# An antibody at the surface of an IraD/Gp25-like protein

The starting design is an antibody Fv, a paired heavy and light variable domain, set against an IraD/Gp25-like domain-containing protein from Gammaproteobacteria. All structures and binding effects here are model predictions, and experiments could show otherwise.

Target sequence: MQGMNNETGKVIDSVSHLKQSIIDIITTPIGSRVMRRDYGCGLFSLIDSPVNATLIAGIRTSVIEALDRYEPRVKVRKVEVNSIESGVISISLEALYLLENRMFTLEDLKVEQR

Starting design: VH: QVQLQESGAELVRPGASVKLSCKASGYTVTRYIMNWVKQRPGQGLEWIGNIYPDYGNINYNQKFKDKATLTVDKSSNTAYIQLSSPTSEDSAVYYCTREGTILDYWGQGTTLTVSA VL: DIQLTQSPALMSASPGEKVTMTCSASSSVDDAYWYQQKPRSSPKPWIYLTDELASGVPARFSGSGSGTSYSLTISSMEAEDAATYYCQQDYNLTSTFGGGTKLELK

The two are predicted to dock like this:
Amino acid sequence: MQGMNNETGKVIDSVSHLKQSIIDIITTPIGSRVMRRDYGCGLFSLIDSPVNATLIAGIRTSVIEALDRYEPRVKVRKVEVNSIESGVISISLEALYLLENRMFTLEDLKVEQR
Amino acid sequence: QVQLQESGAELVRPGASVKLSCKASGYTVTRYIMNWVKQRPGQGLEWIGNIYPDYGNINYNQKFKDKATLTVDKSSNTAYIQLSSPTSEDSAVYYCTREGTILDYWGQGTTLTVSA
Amino acid sequence: DIQLTQSPALMSASPGEKVTMTCSASSSVDDAYWYQQKPRSSPKPWIYLTDELASGVPARFSGSGSGTSYSLTISSMEAEDAATYYCQQDYNLTSTFGGGTKLELK
């Protein structure tokens, strides 16, 4: 069900569509959408905190909670915080696409503090 | 706010089929996997099965395959478990629980008592 | 079916003591999930993906493990931690719970 723009494109693109949804959820601060003020990720409230193990754990939890709430087609299998530098957080994740029982990854997703 | 509201306590005679309900609010029940879990008094948690309505997937613990039937009604946003030919071994609390990365929301439990 | 064996079935700890309980699987699983249950209450998610704390869980809790062996540790027992803890696995989108470890305040 992925390809450029037909049946094959849909097969290849099903994971691409999931990745786009995940990126949108994680990069949207909670309260920033006028029509959906609860939509988004809570990690943005953590960005002012000192970098330590507690912050990293909080970022992971915020990502997982956001995806569980807004992207039910996947189950999160791993969230890794790659770096936190100069207001930019780099995240990689592994997730299971439930319909196809297929693992996929999203690497080096950069989330910027504004 | 996500909530799972289960039906009230049931007292049934052996052999009389029973159907327990779990009404979801705060989300669309068909978009998530719904699990059912049994707990006998003083005993641990026992997974019965799950149902993923949007994909038509139903999985059962082998122990419950001929005992339980899981269904979902989208129009009422309600999940159901039907227990066939209940015996005293089926007397327990039955939980519905939604599956995210973990079983994140649980109903309050329905006590089923199968009389002698 | 994968079987989970929790040990011990019952334990006691005084305030401030370190507590460790285990969950053993009959064959390898990817992760363990933990639930806390208090009397007359539904289970609560506690630890997921082996070592991630659920929201609101105190930092004194931790999880670890891989393969067939997993554990839940409380670094310093508090009265509110008295409860029954269940481990779970969800390999192949099916599920198994352990028999539970009942933790009592001494």

Residues are numbered sequentially along each chain, not by an antibody scheme. The heavy-chain CDR-H3 loop lies across a target helix bearing Ile64 and Asp68 and a strand running from Lys75 to Arg77. CDR-H1 and CDR-H2 reach target Pro72, Leu98 and Leu99, while the light chain meets target Arg60, Ile64, Lys75, Arg77 and Leu98. Each new design is built from, and compared with, the best so far, called the reference.

## The helix and the neighboring strand

What happens with heavy-chain Arg31Trp in CDR-H1 and Thr101Glu in CDR-H3? Computed binding drops sharply, and the model cannot place the antibody reliably. Arg31 rested against target Pro72, while Thr101 fitted against Ile64 and Val76 and hydrogen-bonded to Asp68. A glutamate beside that aspartate would probably be repelled, though the tryptophan may also contribute.

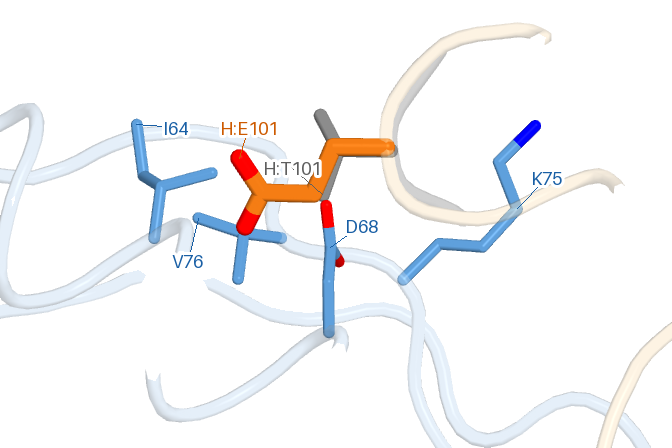
Heavy-chain Thr101Glu is overlaid on the earlier pose near target Ile64, Asp68, Lys75 and Val76, with the old side chain gray, the new one orange and target residues blue. The close-ups each come from a single predicted structure, whose polar contacts are dashed; the text follows the consensus of the predictions, so the two can differ.

How do heavy-chain Asp54Glu in CDR-H2 and light-chain Tyr91Glu in CDR-L3 fare? The design comes out ahead in the prediction and becomes the reference. Position 54 has no stable target contact before or after, but Glu91 forms a salt bridge with target Arg77 that tyrosine could not. This charge pairing is the likelier benefit, and it comes despite a lost hydrogen bond between light-chain Ser55 and target Glu65.

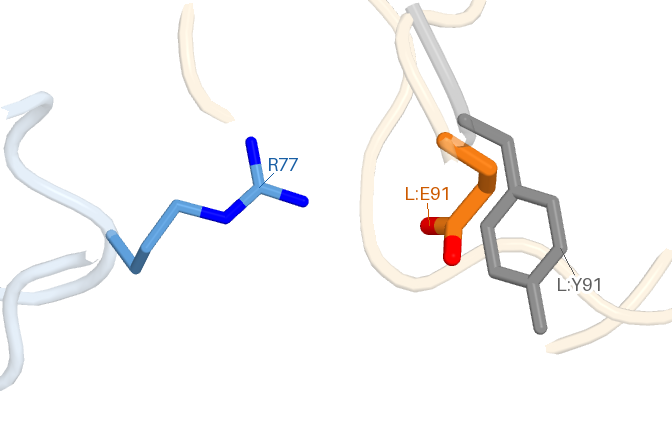
Light-chain Tyr91Glu is shown with target Arg77.

What about heavy-chain Thr101Ser with light-chain Leu53Tyr in CDR-L2? This design scores below the reference. Serine keeps the hydrogen bonds to target Asp68 but, lacking threonine's methyl group, loses the packing against Ile64 and Val76. Tyr53 makes a backbone hydrogen bond to target Thr61, which leucine only grazed, yet that apparently does not compensate.

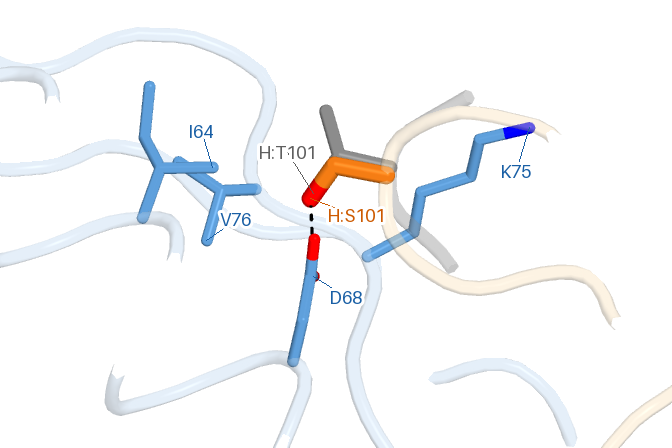
Heavy-chain Thr101Ser is shown among target Ile64, Asp68, Lys75 and Val76.

Suppose heavy-chain Arg98Leu in CDR-H3 joins light-chain Asp30Ile in CDR-L1: what follows? The design falls far behind in the prediction. Arg98 brushed target Asp68 and Asp30 formed a salt bridge with Arg77, whereas neither replacement holds a steady contact. Nearby contacts shift too, but losing charges that complement the target is a plausible cause.

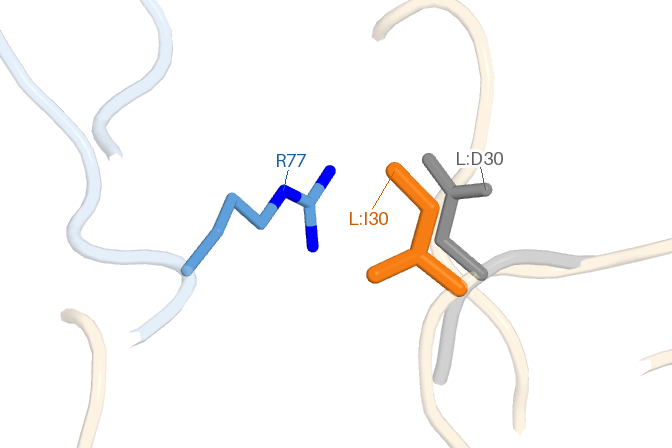
Light-chain Asp30Ile is shown with target Arg77.

What do heavy-chain Gly100Ala and Ile102Tyr do within CDR-H3? Computed binding goes up, and both are carried forward. Alanine settles against target Asp68, which glycine only skimmed, and Tyr102 lightly touches it where isoleucine had no steady contact. Heavy-chain Thr101 also regains a hydrogen bond to the target Val76 backbone. The loop may sit more snugly, though the credit cannot be divided.

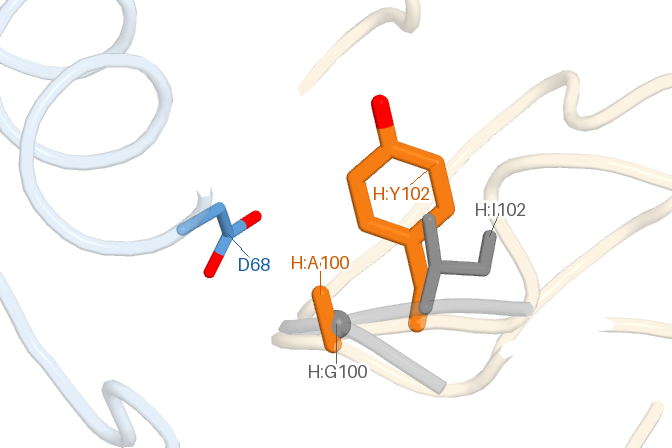
Heavy-chain Gly100Ala and Ile102Tyr are shown beside target Asp68.

How does the interface take heavy-chain Glu99Trp in CDR-H3 with light-chain Asp90Tyr in CDR-L3? It scores far below the reference, with no dependable docking arrangement. Both acids formed salt bridges with target Lys75, and Asp90 also paired with Arg77. Bulky, neutral rings would leave those positive charges short of partners.

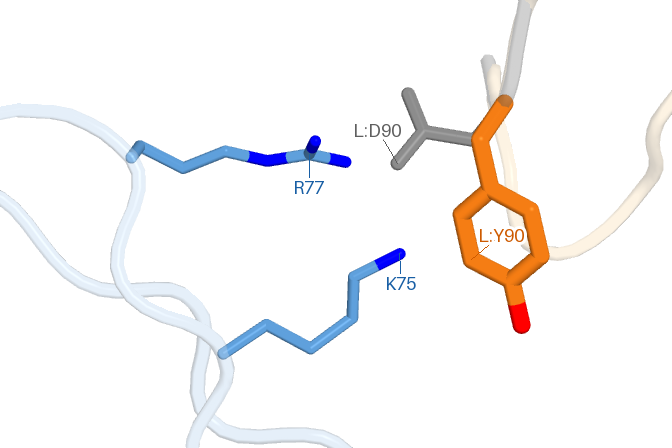
Light-chain Asp90Tyr is overlaid on the earlier pose near target Lys75 and Arg77.

What comes of heavy-chain Thr101Ile with Tyr48Arg in the light-chain framework? Predicted binding falls steeply, and the pose becomes uncertain. Both original residues lay against target Ile64. Isoleucine lacks the hydroxyl that threonine offers Asp68, and arginine brings charge to a nonpolar contact, so either could be responsible.

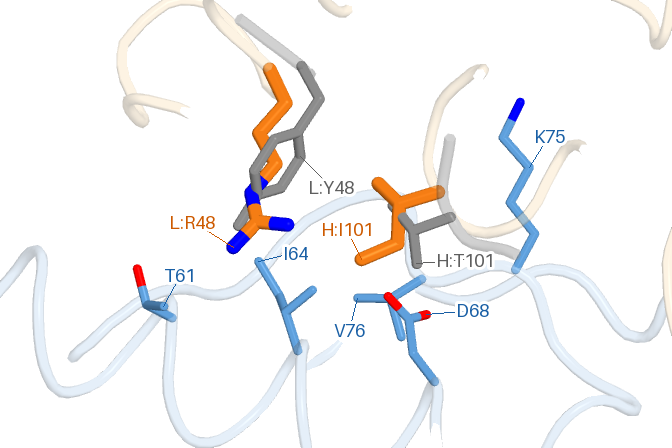
Heavy-chain Thr101Ile and light-chain Tyr48Arg are shown with target Thr61, Ile64, Asp68, Lys75 and Val76.

And heavy-chain Ala100Trp with light-chain Tyr48Glu? The pair lands far behind in the prediction, without a trustworthy pose. Alanine sat close against target Asp68, probably leaving little room for tryptophan. Glutamate, meanwhile, is a poor chemical substitute for the ring that covered target Ile64.

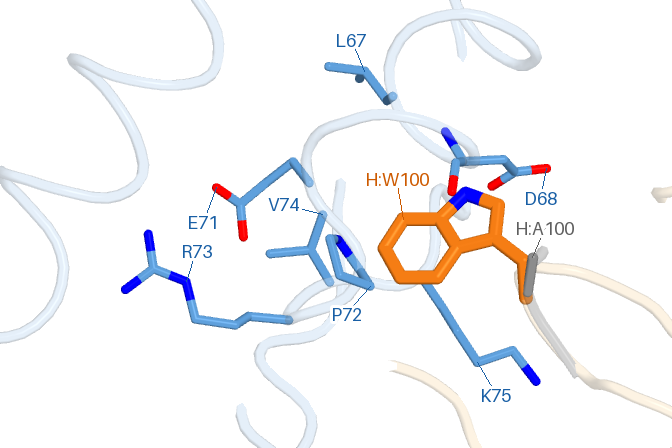
Heavy-chain Ala100Trp is overlaid on the earlier pose among target Leu67, Asp68 and Glu71 through Lys75.

## Around the target's Pro72 and Leu98

What is the effect of heavy-chain Tyr32Gln in CDR-H1 and light-chain Leu93Gln in CDR-L3? Computed binding goes down. Gln32 keeps tyrosine's contact with target Pro72 and its hydrogen bond to the Asp68 backbone, but loses the bond to Arg69. Gln93 hydrogen-bonds to target Asn101 and the Leu98 backbone while giving up leucine's packing against Leu96 and Leu98. The new polar contacts may not repay the lost hydrophobic ones.

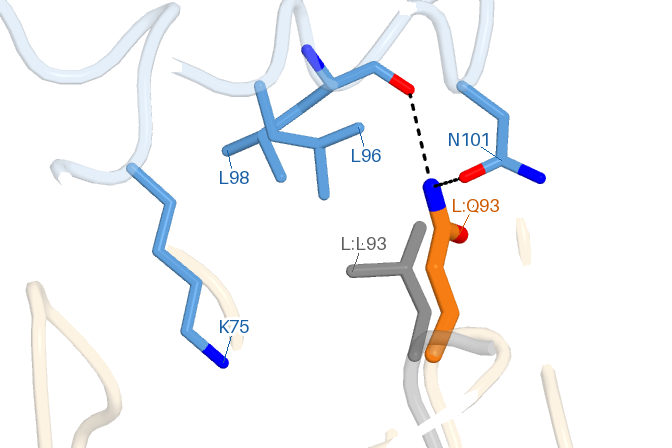
Light-chain Leu93Gln is shown with target Lys75, Leu96, Leu98 and Asn101.

Where do heavy-chain Tyr52His in CDR-H2 and Tyr102Glu lead? They score far below the reference. The smaller histidine hardly reaches target Leu98, against which tyrosine rested. Glu102 turns a light touch on target Asp68 into a close approach of negative charges, so weaker packing and repulsion may both play a part.

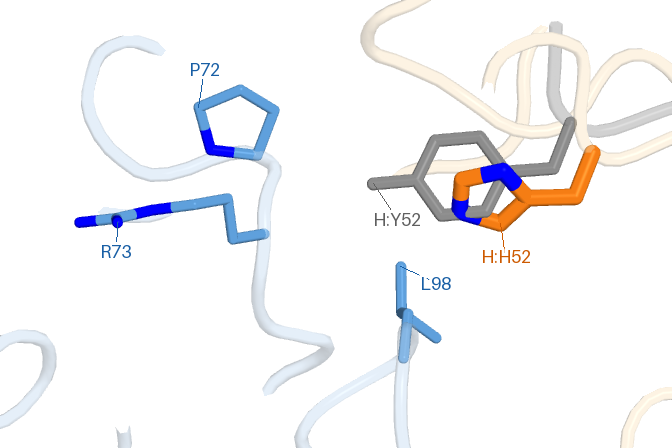
Heavy-chain Tyr52His is shown near target Pro72, Arg73 and Leu98.

## CDR-H3 and the loops around it

How do heavy-chain Glu99Asp and Thr101Leu compare with the reference? They come out far behind in the prediction, and no convincing pose emerges. Aspartate keeps the charge but may be too short to reach target Lys75 as glutamate did. Leucine adds bulk beside Ile64 and Val76 and has no hydroxyl for Asp68.

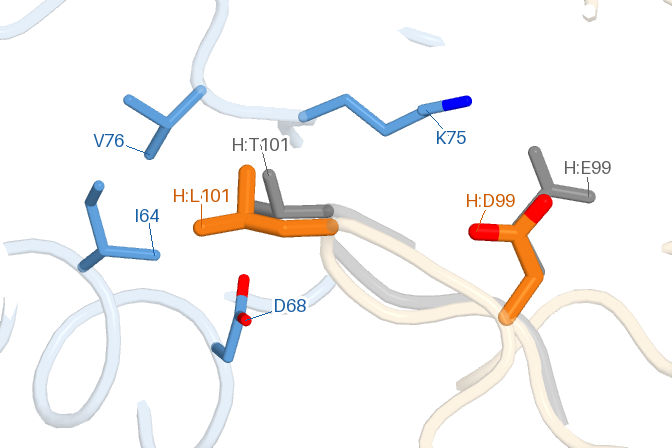
Heavy-chain Thr101Leu and Glu99Asp are overlaid on the earlier pose near target Ile64, Asp68, Lys75 and Val76.

What if heavy-chain Tyr55Ile in CDR-H2 accompanies Glu99Pro? Computed binding goes down a long way. Isoleucine still meets target Leu99, as tyrosine did, but proline abandons the salt bridge to Lys75. Heavy-chain Thr101 also loses a hydrogen bond to target Asp68 and its packing against Val76, suggesting that the rigid proline distorts CDR-H3.

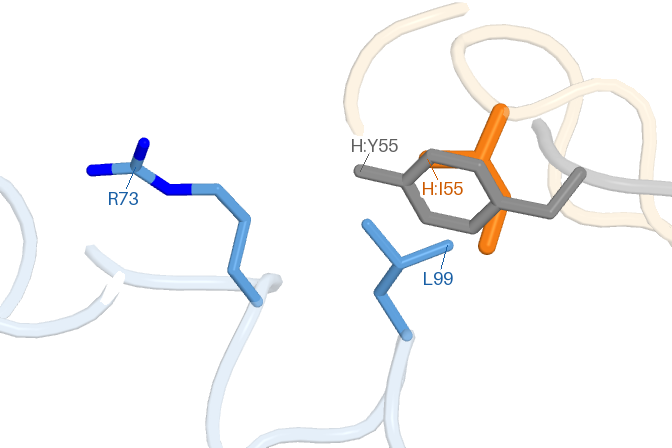
Heavy-chain Tyr55Ile is shown with target Arg73 and Leu99.

What results from heavy-chain Thr101Val with light-chain Leu49Ser in CDR-L2? The design scores far below the reference and cannot be docked with confidence. Valine has threonine's shape without its hydroxyl, which points to the hydrogen bonding with target Asp68. However, serine also removes the leucine that lay along target Arg77, so the cause remains ambiguous.

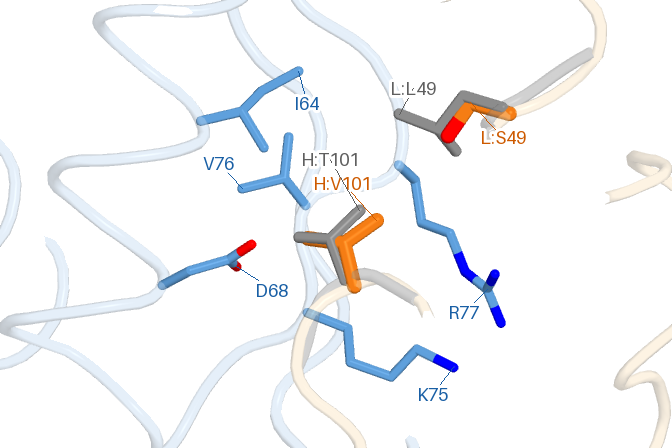
Heavy-chain Thr101Val and light-chain Leu49Ser are overlaid on the earlier pose near target Ile64, Asp68 and Lys75 through Arg77.

What does light-chain Glu52Leu in CDR-L2 do alone? It comes out ahead in the prediction, giving a new reference. Glutamate lay against target Arg60 and formed a salt bridge with it. Leucine nestles against both Arg60 and Ala57, while neighboring light-chain Asp51 takes over the bridge. Added packing with the charge pairing preserved seems to outweigh lost hydrogen bonds from heavy-chain Thr101 to target Val76 and from light-chain Tyr33 to Arg77.

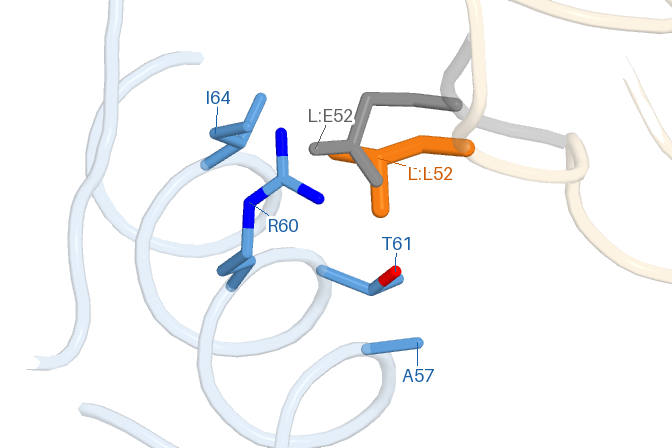
Light-chain Glu52Leu is shown with target Ala57, Arg60, Thr61 and Ile64.

And heavy-chain Thr101Trp by itself? Computed binding plunges, leaving no reliable pose. This time the loss belongs to position 101 alone. The large ring probably cannot fit where threonine sat between target Ile64 and Val76, or reproduce its hydrogen bonding to Asp68.

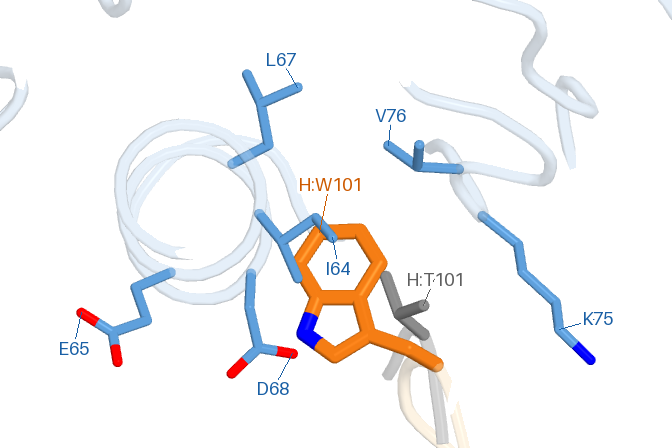
Heavy-chain Thr101Trp is shown among target Ile64, Glu65, Leu67, Asp68, Lys75 and Val76.

## CDR-H2 and the target's Leu99

How does heavy-chain Tyr55Ile fare when paired with light-chain Thr94Arg in CDR-L3? The design scores about level with the reference, which stays. Ile55 keeps the contact with target Leu99, joined by heavy-chain Tyr52 and Glu54, while position 94 makes no lasting contact in either form. This suggests that Glu99Pro drove the earlier loss involving Tyr55Ile.

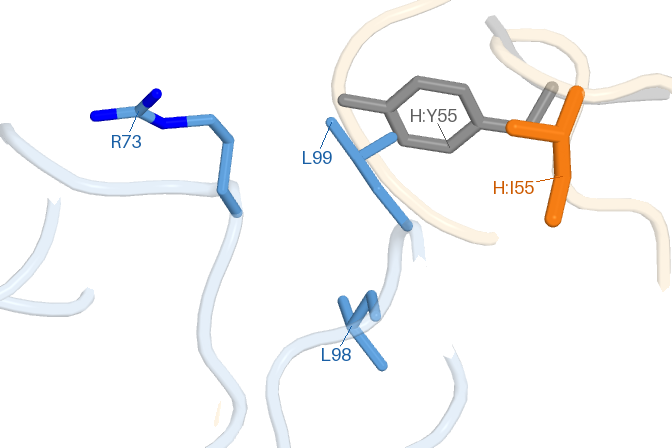
Heavy-chain Tyr55Ile is shown with target Arg73, Leu98 and Leu99.

What about heavy-chain Tyr32His and Tyr52Phe? Computed binding is essentially unchanged, and neither is kept. His32 stays against target Pro72 but drops the hydrogen bonds to the Asp68 and Arg69 backbone, so these appear dispensable here. Phe52 covers target Leu98 as tyrosine did, implying that the ring matters more than its hydroxyl.

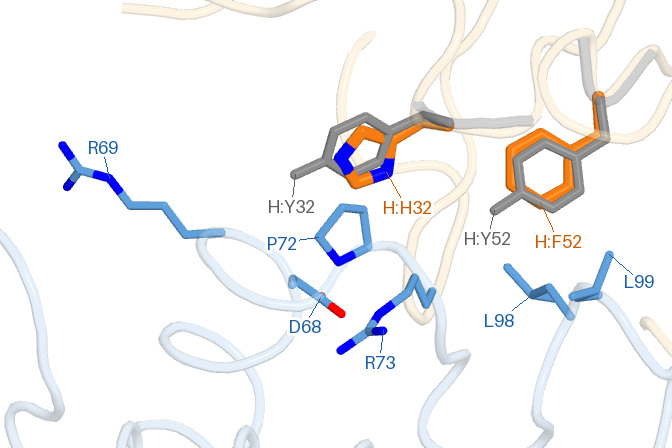
Heavy-chain Tyr32His and Tyr52Phe are shown with target Asp68, Arg69, Pro72, Arg73, Leu98 and Leu99.

What happens with heavy-chain Tyr55Pro and light-chain Asp51Glu in CDR-L2? They roughly tie with the reference in the prediction, so it stands. Proline still touches target Leu99, and the longer acid still pairs with Arg60. The hydrogen bonds lost with light-chain Glu52Leu return, without evident benefit.

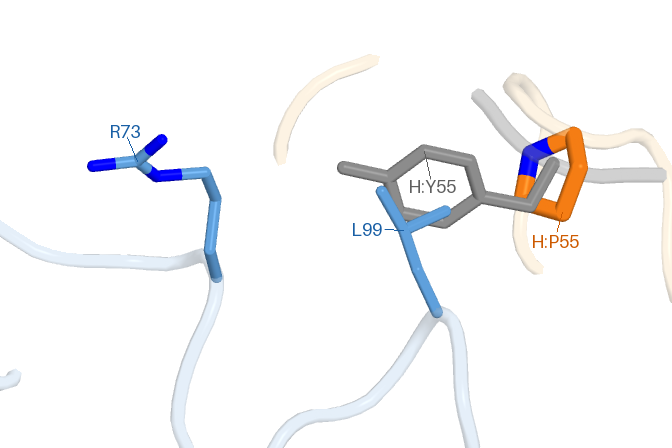
Heavy-chain Tyr55Pro is shown with target Arg73 and Leu99.

## The interface as a whole

The best design carries heavy-chain Asp54Glu, Gly100Ala and Ile102Tyr with light-chain Glu52Leu and Tyr91Glu. Its predicted binding is far better than the starting design's, and its interface is modelled with confidence.

Final design: VH: QVQLQESGAELVRPGASVKLSCKASGYTVTRYIMNWVKQRPGQGLEWIGNIYPEYGNINYNQKFKDKATLTVDKSSNTAYIQLSSPTSEDSAVYYCTREATYLDYWGQGTTLTVSA VL: DIQLTQSPALMSASPGEKVTMTCSASSSVDDAYWYQQKPRSSPKPWIYLTDLLASGVPARFSGSGSGTSYSLTISSMEAEDAATYYCQQDENLTSTFGGGTKLELK

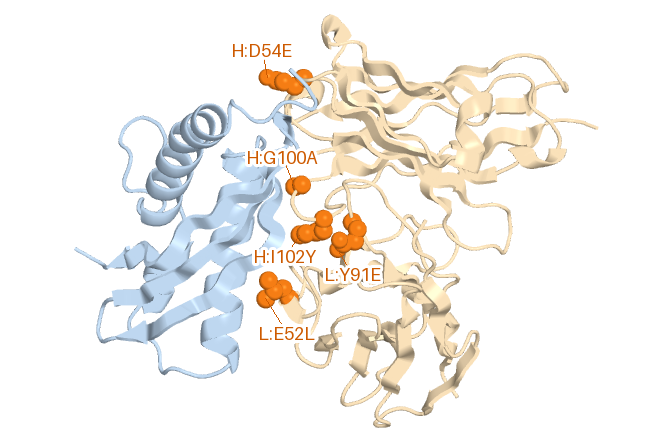
The final complex has the target in pale blue and the antibody in pale orange, with side chains that differ from the start as orange spheres.

The predictions favor a compact CDR-H3 against the target's helix and strand. Heavy-chain Thr101 offers both a hydroxyl for target Asp68 and a methyl for Ile64 and Val76, and every design replacing it falls behind, although only tryptophan is tested alone. Beside it, heavy-chain Ala100 and Tyr102 work well together.

They also favor acids facing the target's positive charges: heavy-chain Glu99 and light-chain Asp90 at Lys75, light-chain Asp30, Asp90 and Glu91 at Arg77, and either acid at light-chain position 51 for Arg60. Hydrophobic surface suits the surroundings, with light-chain Leu52 at target Ala57 and Arg60, Tyr48 at Ile64, Leu49 along Arg77 and Leu93 at Leu96 and Leu98. Heavy-chain position 52 appears to prefer tyrosine or phenylalanine, while position 55 tolerates varied nonpolar shapes.

The computed results argue against bulk at heavy-chain positions 100 and 101, added negative charge near target Asp68, polar replacements at hydrophobic contacts, and removal of the acids that meet target Lys75 and Arg77.